Designing a nanobody against a fungal NAD(P)-binding protein

An arginine stands just past a glycine-rich loop in our target, an NAD(P)-binding domain-containing protein from Fungi incertae sedis. Its positive charge stands out in a site otherwise rich in hydrophobic side chains and loop backbone. Every structure and outcome here is a computer's prediction, and none has been measured at the bench.

Target sequence: MRVLVIGGSGRIGQRVVKQLLGRGIEVRAIVRVTSSLPDTVSSDPKLAVVQASLLDMTVDDLATHVQDCDAVVCTLGHNMDYKNIPLLGIWASPRDLVTRATKMICDAIIKVKPVTPIRFVLLNTVGVMNPDGTDRHIRGKLENGLVTFMKTTVPPYADSVRSAEYISQQVGTNQTQWLEWSVVRPDGFIDGEVSEYTIEDSIRHPFYEAEKVTMSNIAHFMCELIESPAIWEKWKFKMPIIFDTNQPLKK

Starting nanobody: QVQLQESGGGLVQAGGSLRLSCAASGSNFIVLIFGWYRQAPGKEREFVAGIALTGRTLYADSVKGRFTISRDNDTVYLQMNSLKPEDTAVYYCAALVGDVDYGDSISSYWGQGTQVTVSS

Predicted complex (target, then binder):
């Protein structure tokens, strides 16, 4: 089994790479700077590093890296540079970074036309509501107003919304011969080890009552989606929510 | 990990003013949106005001024109003027926080609350 990881230099991406290698899985990581990977990970013979910016690649270039993989994991996120630029919502990366990466990954898989469908696991955020409105019963007008406020004031949130809408609505289940997908939505990230976590198909409470999850648990579930046929069958073409078990609800 | 600490609550007569403060502390974070919420005895917690990193603000109708939210880096303020007995509540600072290295990681944090009592 070989997995392509995009965003592997980030904190969640590094954990995904480390856990995949620990499971005996071959990893190809596309990173902008090879030194961004820990030395303990970069020395593993199952890891292949491709130094490139995804946004400088063509779909054809990306397809050459996808064609021999069984899965693709995207943990790509926005960089913030507020220390060097005024606090006016200026971000170091393009406003559509994750959406563009998602489109490129899907297009590359579809171009490859793999014999067995490639599993695409996308990291998103709990703030993104179900695009089909299945969680509407726990959302009200005030929360819809807060979502609109966030979309206009937090560009990474808007990008996360658009990427989830693209994969769920435009890709959907129309390419199942080549591409199967799942979108993982963690709430608040915390440091910690792999522990007990819960997976749900929709948010349990308004997003302002956010729950916490360790970054290691997020990575663990993303690895389980790739390695376990049963877990994949349950969550393919869905947007699972992840949080640590026994987290008290806050108001 | 981010922690929020409110201050500035207390007892004030109707028509008076108070200024609440809330400082965020921790490592590797940026506060994308600060908010103030309040909870009166026997009622559900309600939204009061919010301010985004961009400087845009949002107010509940019940406080428009009387309350002003502002921020300075990792500190948020709520200037409360023309206070009424119905403004009596525990006021909570809330923050939607992004990770400096991964801005798509958005999580919410709450302070412990500060009591505001408005006597008639």
């Amino acid at each position: 089994m070989r997995v392509l990881v995009i965003g592997g230099s980030g904190r969640i991406g590094q954990r995904v790479v480390k856990q995949l290698l620990g499971r005996g899985i071959e990893v190809r990581a596309i990173v902008r700077v090879t030194s961004s990977l820990p030395d303990t990970v970069s020395s593993d013979p199952k890891l292949a590093v491709v130094q490139a910016s995804l946004l400088d690649m063509t779909v054809d270039d990306l397809a050459t890296h996808v064609q021999d993989c069984d899965a693709v994991v995207c943990t790509l996120g926005h960089n913030m540079d507020y220390k060097n630029i005024p606090l006016l919502g200026i971000w170091a990366s393009p406003r559509d970074l994750v959406t563009r990466a998602t489109k490129m990954i899907c297009d590359a898989i579809i171009k490859v036309k793999p014999v067995t469908p490639i599993r695409f696991v996308l990291l998103n955020t709990v703030g993104v509501m179900n695009p089909d409105g299945t969680d509407r019963h726990i959302r009200g007008k005030l929360e819809n107003g807060l979502v609109t406020f966030m979309k206009t004031t937090v560009p990474p949130y808007a990008d996360s919304v658009r990427s989830a809408e693209y994969i769920s609505q435009q890709v959907g289940t129309n390419q199942t011969q080549w591409l199967e997908w799942s979108v993982v939505r963690p709430d608040g990230f915390i440091d910690g080890e792999v522990s007990e976590y819960t997976i749900e198909d929709s948010i349990r409470h308004p997003f302002y009552e956010a729950e916490k999850v360790t970054m290691s648990n997020i990575a663990h579930f993303m690895c389980e989606l790739i390695e376990s046929p049963a877990i994949w069958e349950k969550w393919k073409f869905k947007m699972p929510i992840i949080f640590d078990t026994n987290q008290p609800l806050k108001k | 990990q981010v922690q929020l600490q409110e201050s500035g609550g207390g007892l004030v007569q109707a028509g008076g003013s108070l200024r609440l403060s809330c400082a965020a502390s921790g490592s590797n974070f940026i506060v994308l949106i600060f908010g103030w919420y309040r909870q009166a005895p026997g009622k559900e917690r309600e939204f009061v005001a919010g301010i985004a990193l961009t400087g845009r603000t949002l107010y509940a109708d019940s406080v428009k024109g009387r309350f002003t939210i502002s921020r300075d880096n990792d500190t948020v303020y709520l200037q409360m003027n023309s206070l009424k007995p119905e403004d009596t509540a525990v006021y909570y600072c809330a923050a939607l926080v992004g990770d400096v290295d991964y801005g798509d990681s958005i999580s919410s944090y709450w302070g412990q609350g500060t009591q505001v009592t408005v006597s008639s």

Numbering runs sequentially along each chain, with no antibody scheme. At the start, the binder's CDR3 loop reaches that arginine, R11, and the target's H78, while CDR1 and CDR2 rest against the target's Y82, W91, F149 and T153. All changes are made in the binder, each time on the best design so far.

Trial 1. What comes of R to I at position 56 and D to N at position 104? Result: the modelled interface holds level, and neither change is kept. In CDR2, isoleucine lies against the target's T153 as arginine did. In CDR3, D104 only grazes the target, whereas N104 hydrogen-bonds to the backbone of H78 and meets P156. These added contacts bring no net gain.

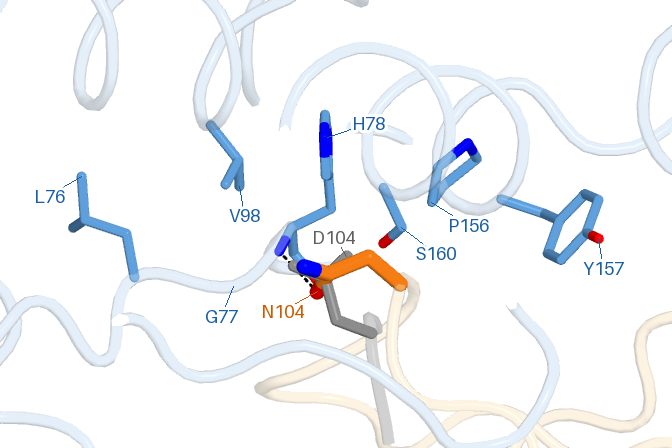
D to N at position 104 near the target's L76, G77, H78 and P156, with the old side chain gray, the new one orange and target residues blue. Dashes in these pictures mark polar contacts in a single prediction; a bond that most other predictions lack is treated as absent in the text.

Trial 2. How about R to F at position 56 with Y to G at position 102? Result: the design is inferior by the score and is dropped. It has no reliable pose, so there are no new contacts to read. Glycine may leave CDR3 too flexible, but Y102 only brushed the target's H78, and the old contacts do not explain the loss.

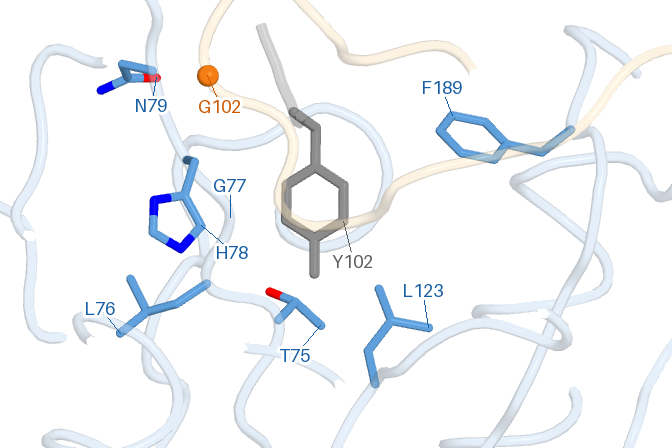
Y to G at position 102, with the target's L76, G77, H78 and F189.

Trial 3. What happens with T to G at position 57 and G to E at position 103? Result: the modelled interface deteriorates, and the starting design stays. The binder's T57 scarcely reached the target's F149, while G103 shared a backbone hydrogen bond with H78. The variant cannot be placed with confidence. A charge at 103 or a looser CDR2 could be responsible.

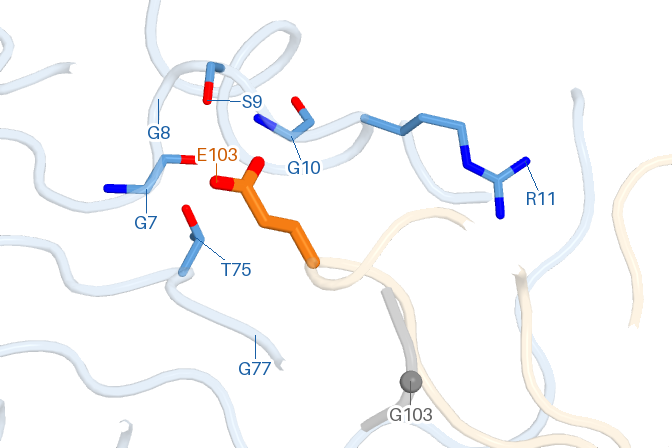
G to E at position 103, laid onto the earlier design's pose, near the target's S9, G10, R11 and G77.

Trial 4. And I to G at position 33 with G to S at position 103? Result: by the score this pair is inferior, so it is discarded. In CDR1, I33 sat against the target's F149, M150 and V154, a hydrophobic patch that glycine has no side chain to cover. That is a plausible cause, though the pose is uncertain and the serine may contribute.

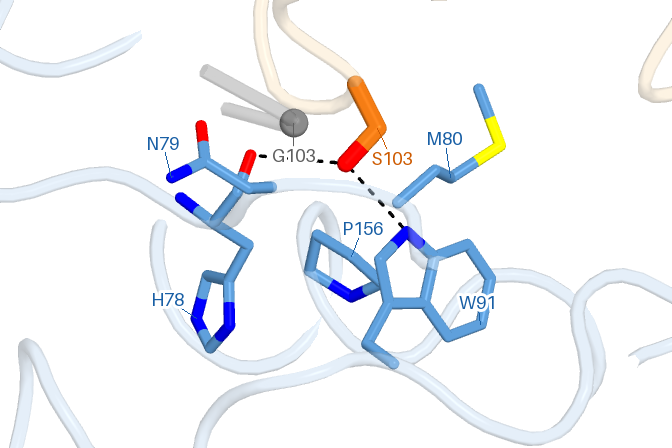
G to S at position 103, beside the target's H78, M80, W91 and P156.

Trial 5. What follows from L to T at position 58 and D to E at position 99? Result: the score hardly moves, and the pair is set aside. Threonine in CDR2 still touches the target's F149, and glutamate in CDR3 keeps the salt bridge to R11. Either acid seems able to reach the arginine.

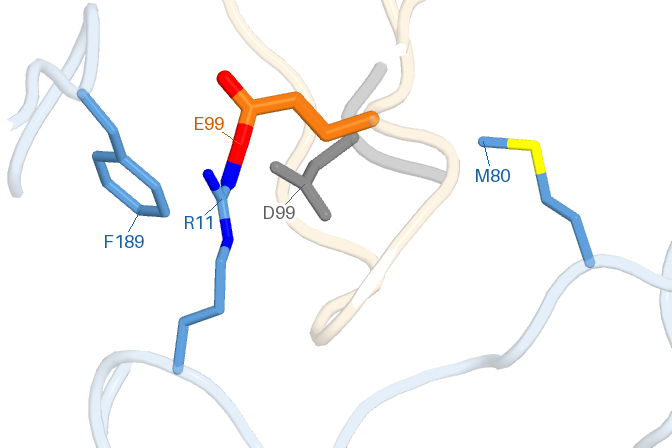
D to E at position 99, with the target's R11, M80 and F189.

Trial 6. What about G to M at position 50, D to E at position 101 and D to Q at position 104? Result: the modelled interface improves greatly, making this the best design so far. All three positions previously made little or no contact. Now M50, in CDR2, lies against the target's hydrophobic L146 and F149. E101 forms a salt bridge with R11 and hydrogen-bonds to the backbone of R11 and H78. Q104 bonds to the backbone of L76 and H78 and nestles against G77, P156 and S160. Longer side chains probably bridge gaps, but the credit cannot be divided among them.

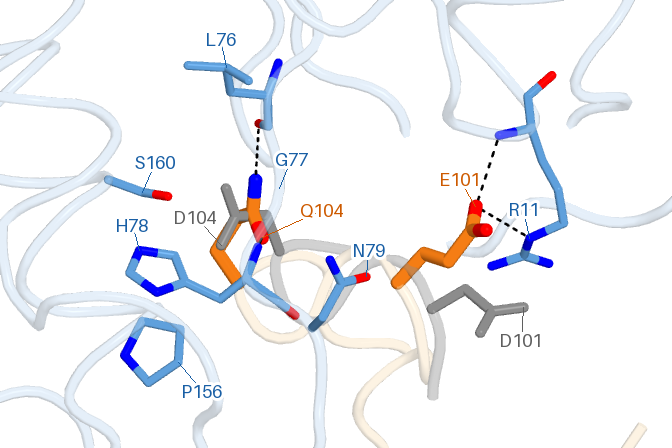
D to Q at position 104 and D to E at position 101, among the target's R11, L76, H78 and P156.

Trial 7. How does the design respond to L to R at position 53, Q to K at position 104 and S to D at position 108? Result: it is far inferior by the score, and all three are rejected. No dependable pose emerges. L53 lay at the fringe, near the target's I90, but Q104 bonded to the backbone of L76 and H78, and S108 to that of E209. Each change adds a charge, which may be costly where neutral groups met backbone.

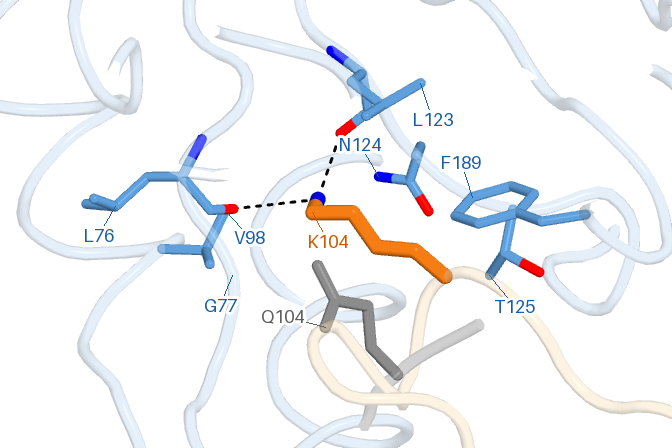
Q to K at position 104, with the target's L76, G77, L123 and F189.

Trial 8. What do M to E at position 50, D to G at position 99 and G to S at position 103 do? Result: the modelled interface deteriorates, so none is carried forward. E50 all but loses the target's L146 and F149, poor partners for a charge, and G99 gives up the salt bridge to R11. S103 gains contact with W91 and P156, but the binder's Y102 trades its bonds to the R11 and I12 backbone for others. The losses apparently outweigh the gains.

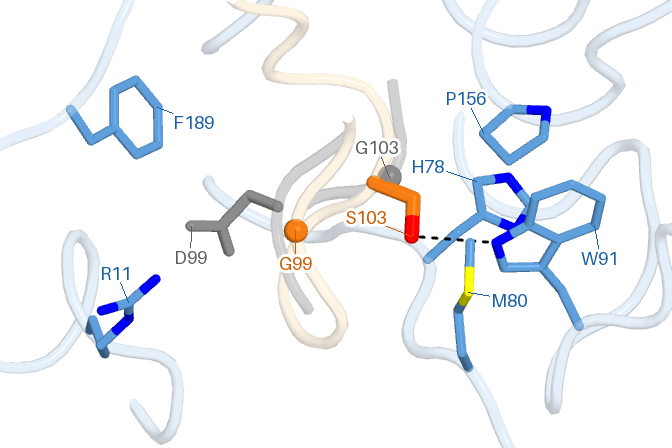
G to S at position 103 and D to G at position 99, near the target's R11, H78, W91 and F189.

Trial 9. What if CDR3 takes L to M at position 96, D to W at position 99 and V to I at position 100? Result: the design is comparable by the score and is not adopted. The pose shifts. M96 keeps the target's M150 but exchanges L146 and F207 for V154 and Y157. I100 still meets Y82, without valine's backbone bond to M80. W99 leans on R11 and F189, suggesting that packing can stand in for this salt bridge.

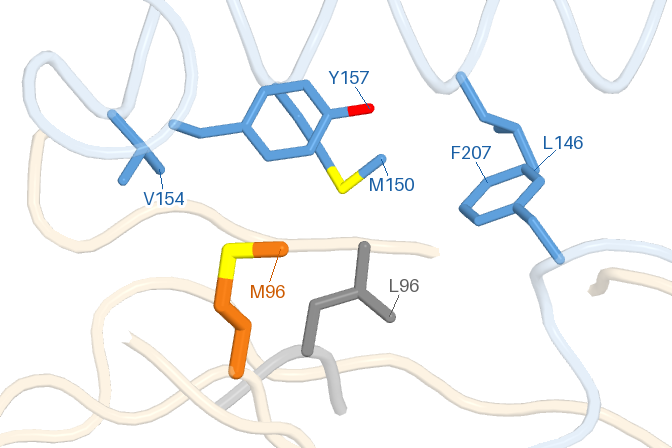
L to M at position 96, among the target's L146, M150, V154, Y157 and F207.

Trial 10. Where do R to I at position 56, V to A at position 100 and E to D at position 101 lead? Result: the modelled interface neither improves nor deteriorates, and the changes are left behind. I56 still covers the target's F149 and T153 but loses a hydrogen bond to T152. A100 lets go of Y82 while keeping the backbone bond to M80. D101 retains only the salt bridge to R11, so glutamate's extra contacts look dispensable here.

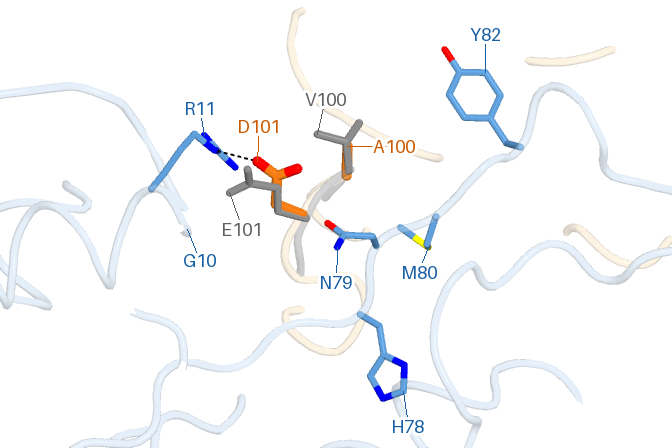
E to D at position 101 and V to A at position 100, with the target's R11, H78, M80 and Y82.

Trial 11. What is the effect of L to P at position 58 and G to H at position 103? Result: the score is much the same, and the best design so far stands. Proline touches the target's F149 as leucine did. Histidine keeps the backbone bond to H78 and fits against H78, N79, M80, W91 and P156. There is evidently room for a side chain here.

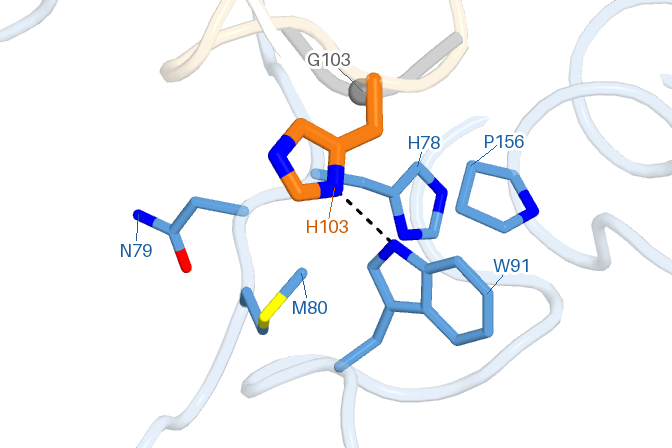
G to H at position 103, beside the target's H78, N79, M80, W91 and P156.

Trial 12. What about I to P at position 30 with G to V at position 103? Result: superior by the score, this becomes the best design so far. In CDR1, P30 keeps the target's Y82 and releases M80, while the binder's F29 also comes against Y82. V103 preserves the H78 backbone bond and touches the same residues histidine did. A compact hydrophobic group may suit M80, W91 and P156, or proline may steady CDR1. The contacts cannot tell us which.

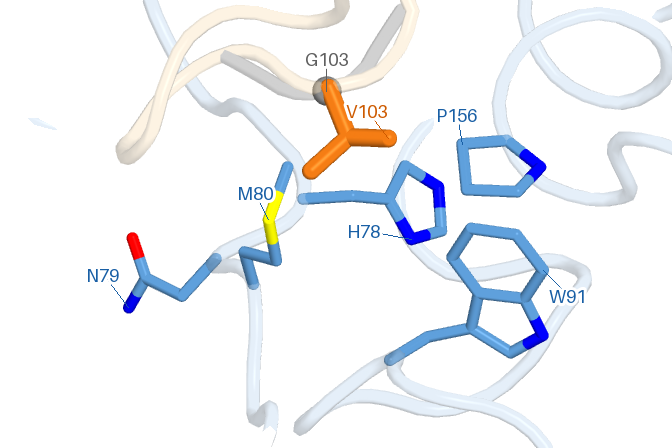
G to V at position 103, with the target's H78, N79, M80, W91 and P156.

Trial 13. What happens with E to G at position 101 and V to G at position 103? Result: the modelled interface deteriorates sharply, and the pair is dropped. Position 101 loses its hold on the target's R11, and 103 leaves the hollow by W91. The binder's Y102 also slips off L76 and L123, and Q104 loses its bond to H78. Glycine at 103 served earlier designs, so the missing acid, or the flexibility of both glycines together, is the likelier cause.

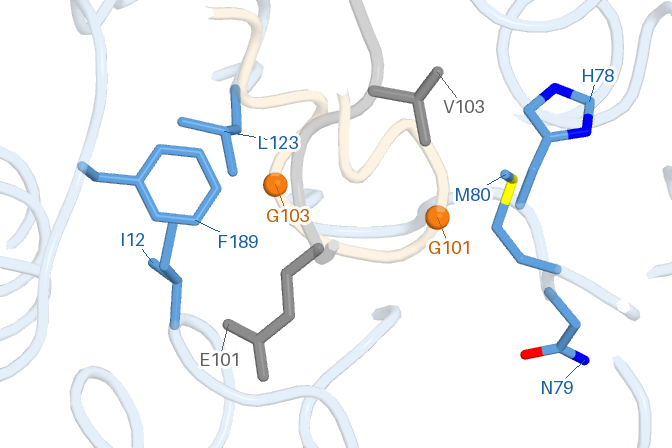
V to G at position 103 and E to G at position 101, with the old binder laid onto the new pose, near the target's I12, H78, M80 and L123.

Trial 14. How do E to D at position 101 and Y to F at position 102 fare? Result: the variant is inferior by the score and is not kept. D101 still pairs with the target's R11. Y102 had hydrogen-bonded to the backbone of R11 and I12 while tucked against I12, L76, G77, L123 and F189. F102, lacking the hydroxyl, moves over to W91, V154 and P156, and the binder's V103 loses its bond to H78. Since D101 was tolerated in trial 10, the hydroxyl is the main suspect.

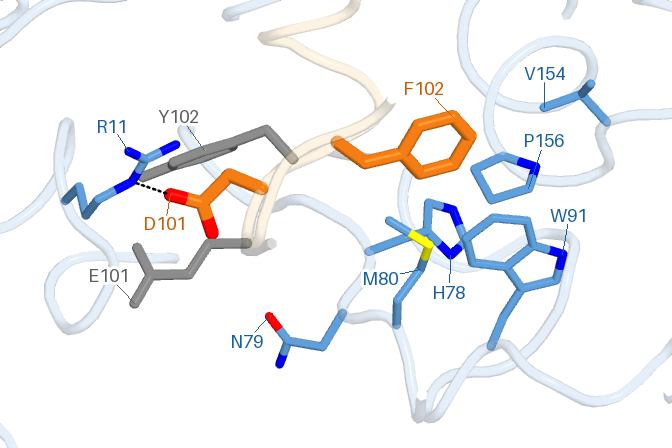
Y to F at position 102 and E to D at position 101, with the target's R11, H78, W91, V154 and P156.

The best design overall comes from trial 12 and carries P30, M50, E101, V103 and Q104. It is far superior to the start by the score, although its predicted interface is only moderately confident.

Final nanobody: QVQLQESGGGLVQAGGSLRLSCAASGSNFPVLIFGWYRQAPGKEREFVAMIALTGRTLYADSVKGRFTISRDNDTVYLQMNSLKPEDTAVYYCAALVGDVEYVQSISSYWGQGTQVTVSS

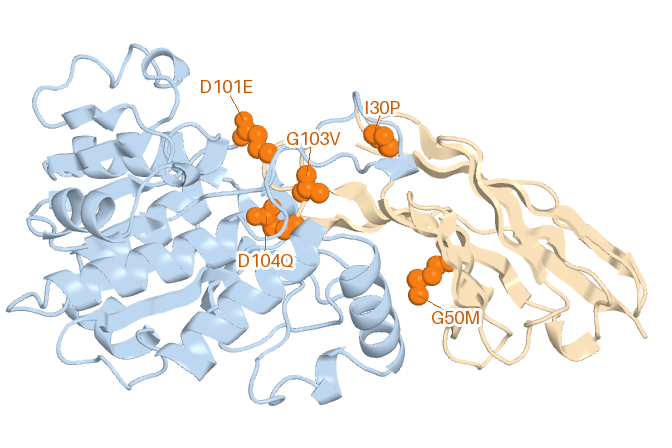
The whole final complex, with the target pale blue, the binder pale orange and side chains that differ from the start as orange spheres.

So what does this target want? The predictions favor an interface carried by binder positions 101 to 104: an acid at 101 for the target's R11, tyrosine at 102 for the R11 and I12 backbone, valine at 103 beside M80 and W91, and glutamine at 104 for the L76 and H78 backbone. They also favor hydrophobic side chains at binder positions 33 and 50, facing the target's L146, F149 and M150, and proline at 30 beside Y82. Binder positions 56, 58 and 100 look more forgiving, and 99 accepts an acid or tryptophan. Because changes always came in groups, each preference is an inference. With that caution, the predictions argue against glycine at 33, 99, 101 or 102, phenylalanine at 102, and new charges at 50, 103 or 104.